# Reading a heavy and light chain against uS11, edit by edit

The target was small ribosomal subunit protein uS11, from bacteria.

Target sequence: MKSKDKVKKKQAIPSFAIVSIVAGFNNTLITIAGSDGRVICRGSTGVVGFKGARRSTPYAASIAADKVGKDAYALGVREVAVKLKGPGQGRISAVKSLRSAGLKISSITDVTPIPHNGCRPRKRRRG

Starting design, an antibody Fv with heavy and light chains: VH: EVQLQQSGAELVKPGASVKLSCTASGFTFTSYYMHWVKQRPEQGLEWIGRIFPGNGDTRYDPKFQGKATITADTSSNSAYLQVSSLTSEDTAVYYCARSDRILGKLDYWGQGTSVTVSS VL: DIQMTQTTSSLSASLGDRVTISCRASQDIDEALNWYQQKPDGTVKLLIYYTDILQSGVPSRFSGSGSGTDYSLTISNLEQEDVATYFCQQWYSDPWTFGGGTKLEIK

A model of the two together, with the target as the first chain:
């Protein structure tokens, strides 16, 4: 059975969102999404014009995060929980830029995968 | 539940060494930094240094280089602080605390170990 | 080394009051600043990290602010359990350093 709502609903942009910052060795990726997982805006150091090794610098991360943060603020986002992933130098610079764009940060969580200590080799080595 | 359980109080003579322990439970020991912090009577907190048990890397405040040695034993989930050549200035409470790899937050602390250096 | 200064070493206030504890860094620390509470029994816990982010389980009457070299911790609606010494700490660079502490007492 299927019911279709004929009245167009306004898509409300939530005032609270989740920011994912993935700071790799070669790029910093920033995604802002609602609690339901719907992406509100995203950006990266590559998209804002940095190339090569400069894409992983704190400065490049700050520029990318400033743009994404301001875009989210303009759409109605006011408060964010931040998830950080990866070893890149741009992690903290990106967070600072989100704050400067006017977003209140309610938490910062490191979601970087735990090293596989329990996956030690037990087999003979071939060389 | 994250817990850091520290060894008991020590009364030691000048010139000796002491080794303090901090046993961790409730989290993956090799995934967090372990720190040591000194607090003398009527004084603030002094960061001594840290170890990452996952790879053994250490970092010290230069003031404690040669004075303090931080080690970890992943089989017992324990971090250790050895303080050598004890003087009255080493009389203090010593705390262990953990931090994540990204932020400088010391989110769980041990109960502290009192060390008294007297002749 | 970055020096952290809490010029007020002790503070006395009444239940229900709002108090502000100041912390000054000897250089810009880029908001890499945390606050800790040490109870009279010696127990230490994290209150605020990265200038203004509340640690999980900490009452919302605690808040932090600041930038550059000047930072503060505000406690609103003081309760008896807030009797403690409060320390700021920078993690901008090694060695990590703490302020001298501000002891809060209730009248």
């Amino acid at each position: 059975m299927k019911s279709k709502d004929k009245v167009k609903k306004k898509q409300a942009i939530p005032s609270f969102a989740i920011v994912s910052i993935v700071a790799g060795f070669n790029n910093t990726l920033i995604t802002i999404a609602g609690s339901d997982g719907r992406v509100i805006c995203r950006g990266s150091t590559g998209v804002v014009g940095f190339k090569g090794a400069r894409r992983s610098t704190p400065y490049a991360a700050s520029i990318a995060a400033d743009k994404v943060g301001k875009d989210a603020y303009a759409l109605g986002v006011r408060e964010v929980a931040v998830k950080l992933k990866g070893p890149g130098q741009g992690r903290i610079s990106a967070v600072k830029s989100l704050r400067s764009a006017g977003l209140k940060i309610s938490s910062i969580t490191d979601v970087t995968p735990i090293p596989h200590n329990g996956c030690r080799p037990r087999k003979r080595r071939r060389g | 539940e994250v817990q850091l359980q520290q060894s008991g109080a020590e009364l030691v003579k000048p010139g000796a060494s002491v080794k303090l322990s901090c046993t961790a439970s409730g989290f993956t020991f090799t995934s967090y930094y372990m720190h040591w912090v000194k607090q003398r009577p009527e004084q603030g907190l002094e960061w001594i240094g840290r170890i990452f048990p996952g790879n053994g890397d250490t970092r010290y405040d230069p003031k404690f280089q040669g004075k303090a040695t931080i080690t970890a034993d992943t089989s017992s989930n324990s971090a250790y602080l050895q303080v050598s050549s004890l003087t009255s200035e080493d009389t203090a409470v010593y705390y262990c605390a953990r931090s994540d790899r990204i932020l400088g937050k010391l989110d769980y602390w041990g109960q502290g170990t009192s060390v008294t250096v007297s002749s | 080394d970055i020096q952290m200064t809490q010029t007020t070493s002790s503070l006395s206030a009444s239940l229900g009051d709002r108090v502000t504890i100041s912390c000054r860094a000897s250089q810009d620390i880029d908001e890499a600043l945390n606050w800790y509470q040490q109870k009279p029994d010696g127990t230490v816990k994290l209150l605020i990290y990265y200038t203004d982010i509340l640690q999980s389980g900490v009452p919302s009457r605690f808040s932090g602010s600041g930038s550059g070299t000047d930072y503060s911790l505000t406690i609103s609606n003081l309760e008896q359990e807030d009797v403690a010494t409060y320390f700021c700490q920078q993690w901008y660079s090694d060695p990590w350093t703490f302020g001298g502490g501000t002891k809060l007492e209730i009248k």

Every structure and every outcome in this talk was computed, not measured: a structure prediction model scored each variant's interface, and those scores were compared. Residues are numbered sequentially along each chain.

## Trial 1: light I53->L

The first incumbent was the starting design itself. Light I53 sat in CDR-L2, where its greasy side chain packed against two target isoleucines, I105 and I108. The edit replaced it with leucine, another hydrophobic residue of the same size but branched differently.

What the I53->L variant was predicted to do to binding, relative to the incumbent, was reduce it, and by a large margin. The model could not settle on a reliable placement for the variant, so there were no new contacts to read. Since leucine is just as oily, the likely problem was shape rather than polarity.

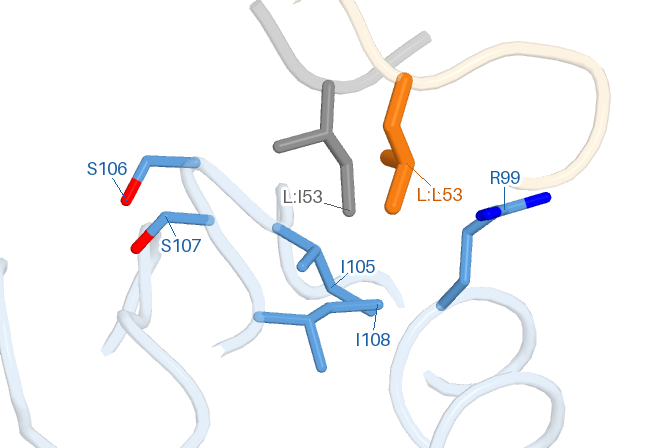
Close-up of light I53->L, with the old side chain in gray, the new one in orange and target residues R99, I105, S106, S107 and I108 in blue. Only one of the repeated predictions is pictured each time, with dashes for its possible hydrogen bonds; the text goes by what most predictions agree on, which may be fewer bonds.

## Trial 2: light Y49->F

The starting design was still the incumbent. Light Y49, a framework residue beside CDR-L2, did two jobs at target I108: its ring packed against the isoleucine, and its side chain hydrogen-bonded to that residue's backbone. Phenylalanine kept the ring and dropped the hydroxyl.

Engagement of the target by the Y49->F variant was predicted to wane, and severely. Again the model gave no trustworthy pose. The hydroxyl was the only thing removed, so the lost hydrogen bond is the natural suspect.

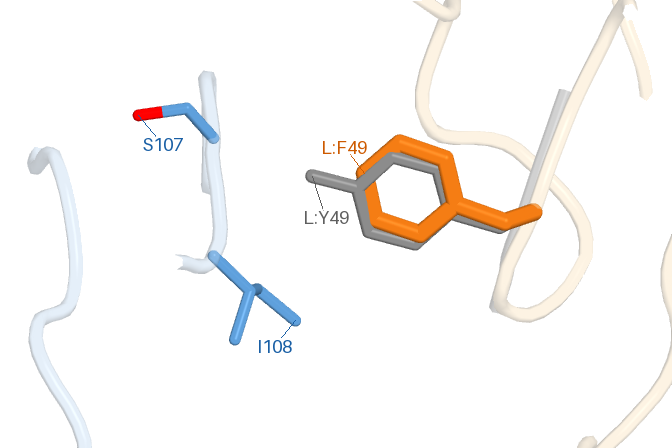
Close-up of light Y49->F with target residues S107 and I108.

## Trial 3: heavy K105->A / light E31->G / light P95->V

Three edits went into the incumbent together. Heavy K105, in CDR-H3, made only a slight contact with target I108. Light E31, in CDR-L1, formed a salt bridge with target R99. Light P95, in CDR-L3, had no lasting contact with the target.

In the triple variant, the interaction with the target was predicted to be much weaker, and no dependable pose emerged for any of the three new residues. Glycine cannot carry the charge that E31 offered to R99, which may have contributed. But the edits arrived together, so this trial could not divide the blame.

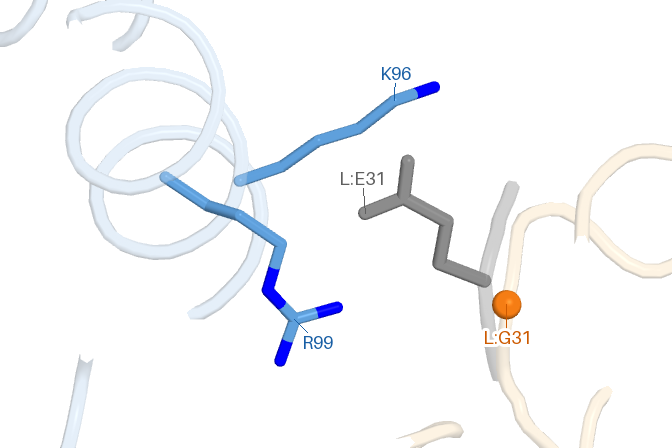
Close-up of light E31->G with target residues K96 and R99.

## Trial 4: light I53->Y

Back to light I53, packed on target I105 and I108 in the unchanged incumbent. This edit went the other way from leucine: tyrosine is much bigger, aromatic, and carries a hydroxyl.

Carrying I53->Y, the binder was predicted to bind far worse than the incumbent. The model offered no placement worth interpreting. Leucine was similar in size and tyrosine was larger, yet both failed in the computation, which suggests a pocket that is particular about the shape of what fills it.

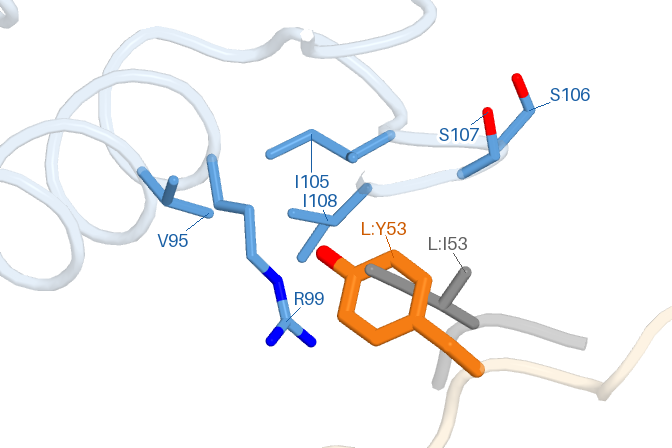
Close-up of light I53->Y with target residues V95, R99, I105, S106, S107 and I108.

## Trial 5: light Y50->G

Next door in CDR-L2, light Y50 had a broad role in the incumbent. Its side chain lay against target I92, V95, R99 and I108, and its backbone hydrogen-bonded to R99. Glycine took away the entire side chain.

Incorporating Y50->G was predicted to reduce affinity, by a large margin. No confident arrangement came out, so we cannot say whether the backbone bond survived. The simplest inference is that the loss of a large aromatic surface, shared among four target residues, was too much to absorb.

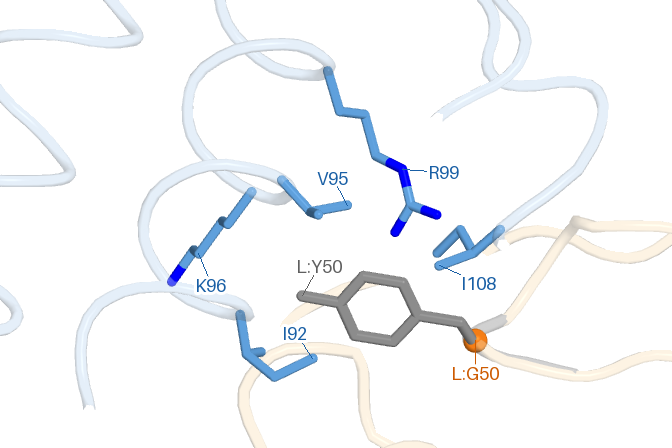
Close-up of light Y50->G, the variant laid onto the earlier design's pose, with target residues I92, V95, K96, R99 and I108.

## Trial 6: heavy T28->S

Now to the heavy chain. T28, in CDR-H1, had no steady contact with the target in the incumbent. Serine kept the hydroxyl and lost a methyl group.

When you put T28->S into the binder, predicted affinity for the target held at about the same level. Serine made no steady contact either. That is what one would expect of a small, conservative edit at a position not touching the target. The incumbent stayed in place.

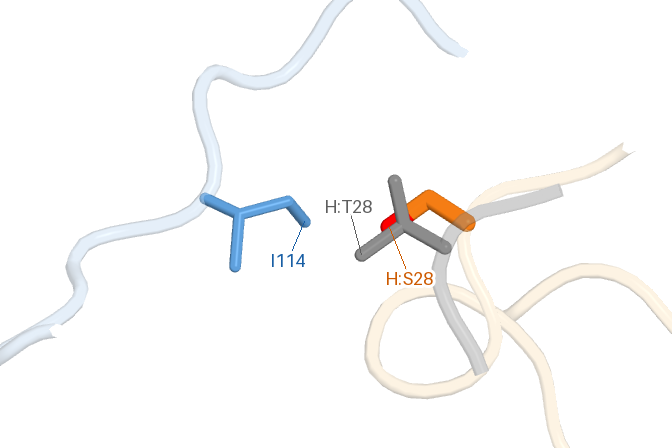
Close-up of heavy T28->S with target residue I114.

## Trial 7: light Y49->V

Light Y49 came up again, with its ring against target I108 and its side chain bonded to that residue's backbone. Valine is hydrophobic but small, with neither ring nor hydroxyl.

Relative to the incumbent, the Y49->V variant was predicted to reduce binding drastically. The modelled complex lost its definition, leaving no contacts to compare. Valine could not supply the side-chain hydrogen bond, and it offered less surface for packing.

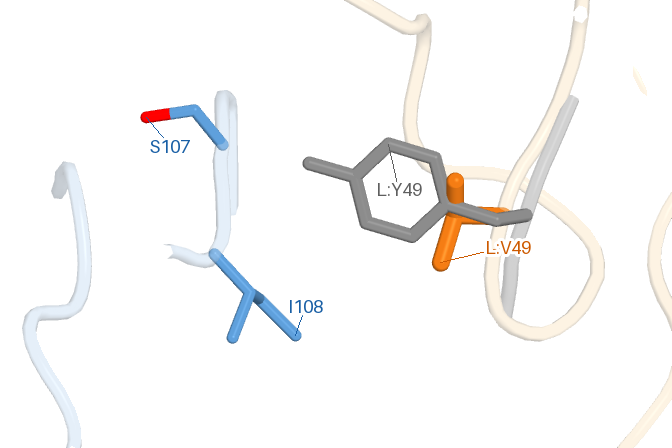
Close-up of light Y49->V with target residues S107 and I108.

## Trial 8: light Y49->L

The same tyrosine, in the same incumbent, was then exchanged for leucine, which is bulkier than valine but still aliphatic and unable to form a side-chain hydrogen bond.

Engagement of the target by the Y49->L variant was predicted to fall away sharply, again without a usable pose. The extra bulk over valine brought no visible rescue, which fits the idea that oiliness alone does not replace tyrosine here.

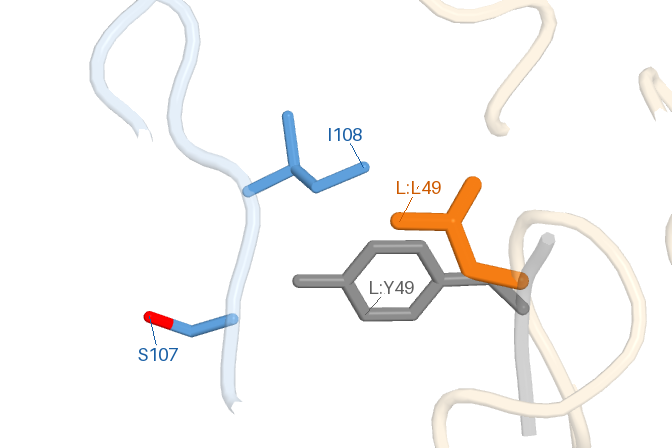
Close-up of light Y49->L with target residues S107 and I108.

## Trial 9: heavy S31->G

Heavy S31, in CDR-H1, made only a glancing contact with target I114. Glycine removed its side chain altogether.

In the S31->G variant, the interaction with the target was predicted to be strengthened, and this design became the incumbent. Glycine itself still only grazed I114. The change appeared nearby: heavy T28, previously without a steady contact, now packed on I114. That new packing may account for the gain, perhaps because the smaller residue left its neighbor more freedom.

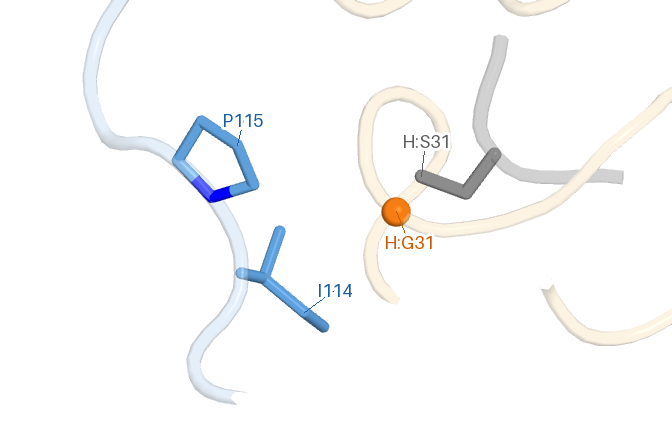
Close-up of heavy S31->G with target residues I114 and P115.

## Trial 10: light A32->K

Building on heavy G31, this trial turned to light A32, in CDR-L1, which had no steady contact with the target. Lysine brought a long side chain and a positive charge.

Carrying A32->K, the binder was predicted to bind better than the incumbent, and it took over that role. The new lysine made just a faint contact with target I92. That is thin evidence for a mechanism, and the contacts do not really explain the improvement.

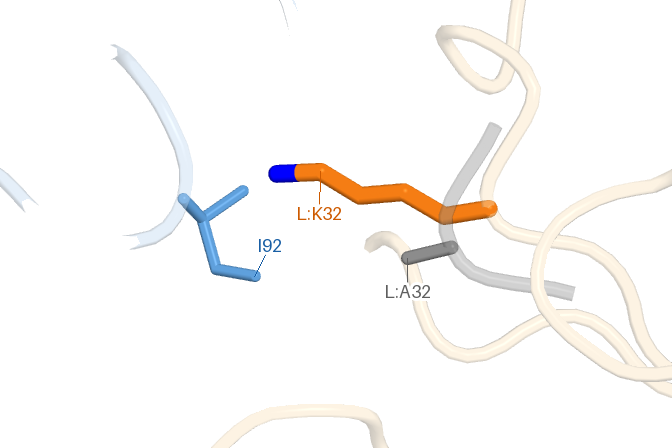
Close-up of light A32->K with target residue I92.

## Trial 11: heavy T30->W / heavy K105->R / light W96->A

Three edits were added to the incumbent at once. Heavy T30, in CDR-H1, lightly touched target I114. Heavy K105, in CDR-H3, lightly touched I108. Light W96, in CDR-L3, had no steady contact.

Incorporating all three was predicted to boost affinity, and the triple variant became the new incumbent. Heavy W30 now packed on target G118, and the side chain of heavy R105 hydrogen-bonded to the backbone of I108. Light A96 stayed out of contact. A large aromatic surface and a new polar bond are both plausible contributors, but no variant separated them.

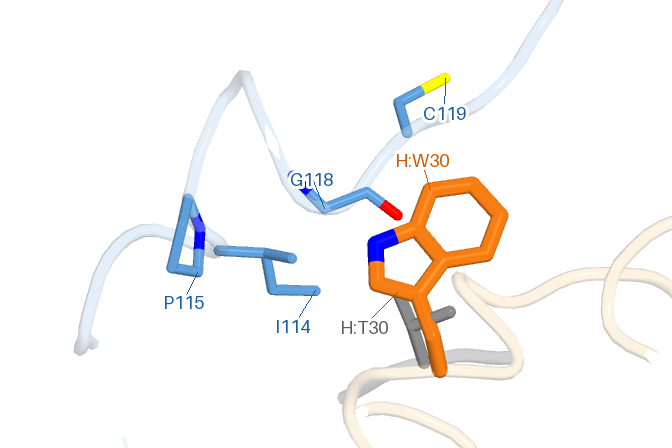
Close-up of heavy T30->W with target residues I114, P115, G118 and C119.

## Trial 12: light Y49->R

Light Y49 still held its place in the new incumbent, packing on target I108 and hydrogen-bonding to its backbone. Arginine can form hydrogen bonds, but it is charged and has no aromatic ring.

When you put Y49->R into the binder, predicted affinity for the target fell steeply, and the model found no convincing pose. A positive charge close to target R99 looks like a poor exchange for a neutral ring. The incumbent carried on.

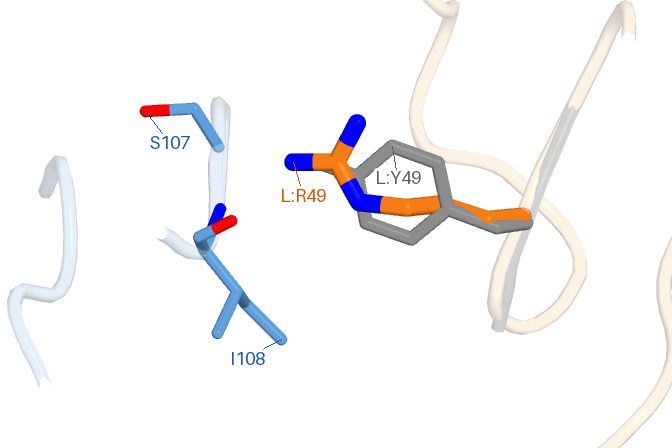
Close-up of light Y49->R, the variant laid onto the earlier design's pose, with target residues S107 and I108.

## Trial 13: heavy T28->M

By this stage heavy T28 was packing on target I114. Methionine is longer, more flexible and more hydrophobic, and it lacks threonine's hydroxyl.

Relative to the incumbent, the T28->M variant was predicted to reduce binding, though this was a plain loss and not a collapse. Methionine still packed on I114, so the listed contacts do not explain the drop.

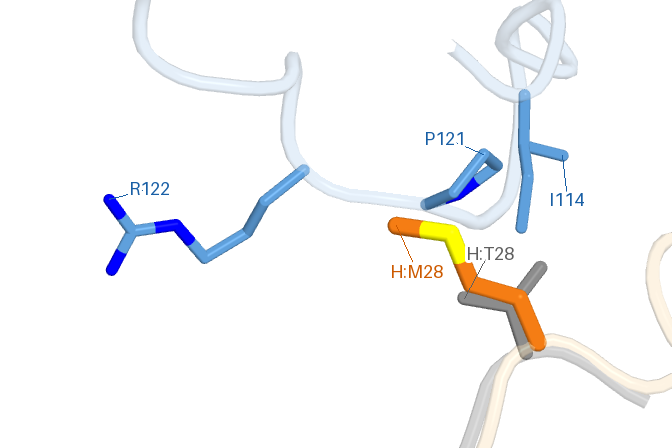
Close-up of heavy T28->M with target residues I114, P121 and R122.

## Trial 14: heavy W30->T / heavy G31->N / heavy I102->N

Three heavy-chain edits went into the same incumbent. W30 packed on target G118. G31 had no steady contact. I102, in CDR-H3, packed on target L84, R91, I92 and D110.

Engagement of the target by this variant was predicted to wane. T30 only brushed N117, while N31 gained packing on I114. N102 kept L84 and hydrogen-bonded to R91 and D110, but no longer packed on I92. Heavy R101 also ended up near target R91, like charge facing like. Polar asparagine was probably a poorer match for the oily part of this site, though the three edits cannot be separated.

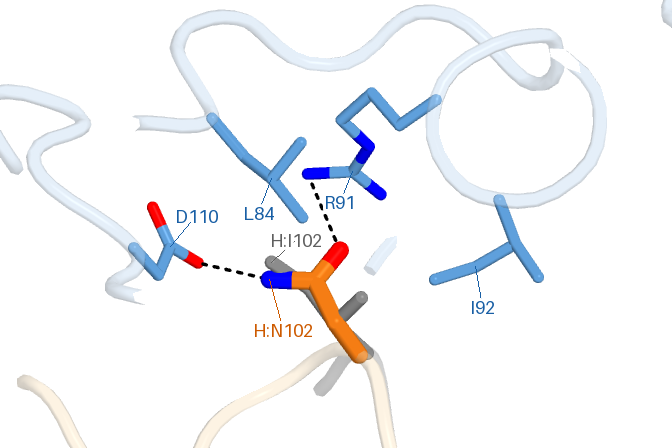
Close-up of heavy I102->N with target residues L84, R91, I92 and D110.

## Trial 15: heavy T28->S / heavy W30->N / heavy I102->Q

Again three heavy-chain edits were made to the incumbent. T28 packed on target I114, W30 on G118, and I102 on L84, R91, I92 and D110.

In this variant, the interaction with the target was predicted to be weakened. S28 and N30 made only light contacts, S28 with I114 and N30 with I114 and C119. Q102 packed on L84, R91 and D110 and hydrogen-bonded to R91, but lost I92. Trading hydrophobic surface for polar groups is a reasonable explanation, with the credit for the loss still shared.

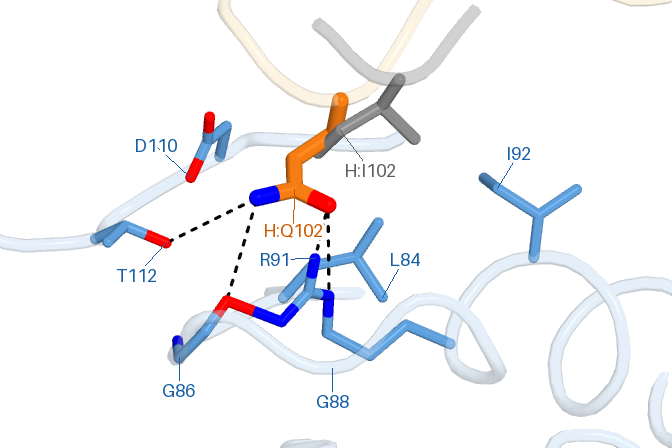
Close-up of heavy I102->Q with target residues L84, G86, G88, R91, I92, D110 and T112.

## The design that came through

The overall best was the variant from trial 11, carrying heavy T30->W, S31->G and K105->R with light A32->K and W96->A. It was predicted to bind far better than the starting design, with a confidently modelled interface.

Final design: VH: EVQLQQSGAELVKPGASVKLSCTASGFTFWGYYMHWVKQRPEQGLEWIGRIFPGNGDTRYDPKFQGKATITADTSSNSAYLQVSSLTSEDTAVYYCARSDRILGRLDYWGQGTSVTVSS VL: DIQMTQTTSSLSASLGDRVTISCRASQDIDEKLNWYQQKPDGTVKLLIYYTDILQSGVPSRFSGSGSGTDYSLTISNLEQEDVATYFCQQWYSDPATFGGGTKLEIK

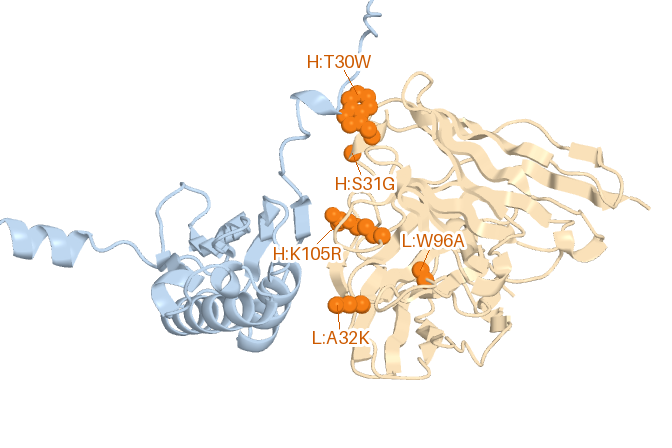
The whole final complex, with the target in pale blue, the binder in pale orange and the side chains that differ from the start as orange spheres.

## What this target wants from a binder

The predictions favor a light chain that presents tyrosine at 49. Phenylalanine, valine, leucine and arginine were all computed to be far worse there, so ring and hydroxyl seem to be needed together against target I108. Light 53 favored isoleucine over both leucine and tyrosine, and light 50 favored a tyrosine side chain over none.

The target's basic residues call for acids. In the final model, light D30 paired with K96, while light E31 and D52 paired with R99. D30 and D52 were never varied, and E31 changed only alongside other edits, so that lesson rests mainly on charge.

On the heavy chain, the predictions favor a hydrophobic residue at 102, facing L84 and I92, and tryptophan at 30, against G118. Both carry some doubt, because their replacements were always tested in company. Heavy L103 packed on I108 but was never tested. Glycine at 31 was favored over serine on its own, and threonine at 28 over methionine once it touched I114. Arginine at 105 is promising but was not isolated.

What to avoid, on these predictions, is trimming or reshaping the light-chain residues around I108, putting polar side chains where heavy I102 meets the oily patch, and bringing positive charge up against R91 or R99.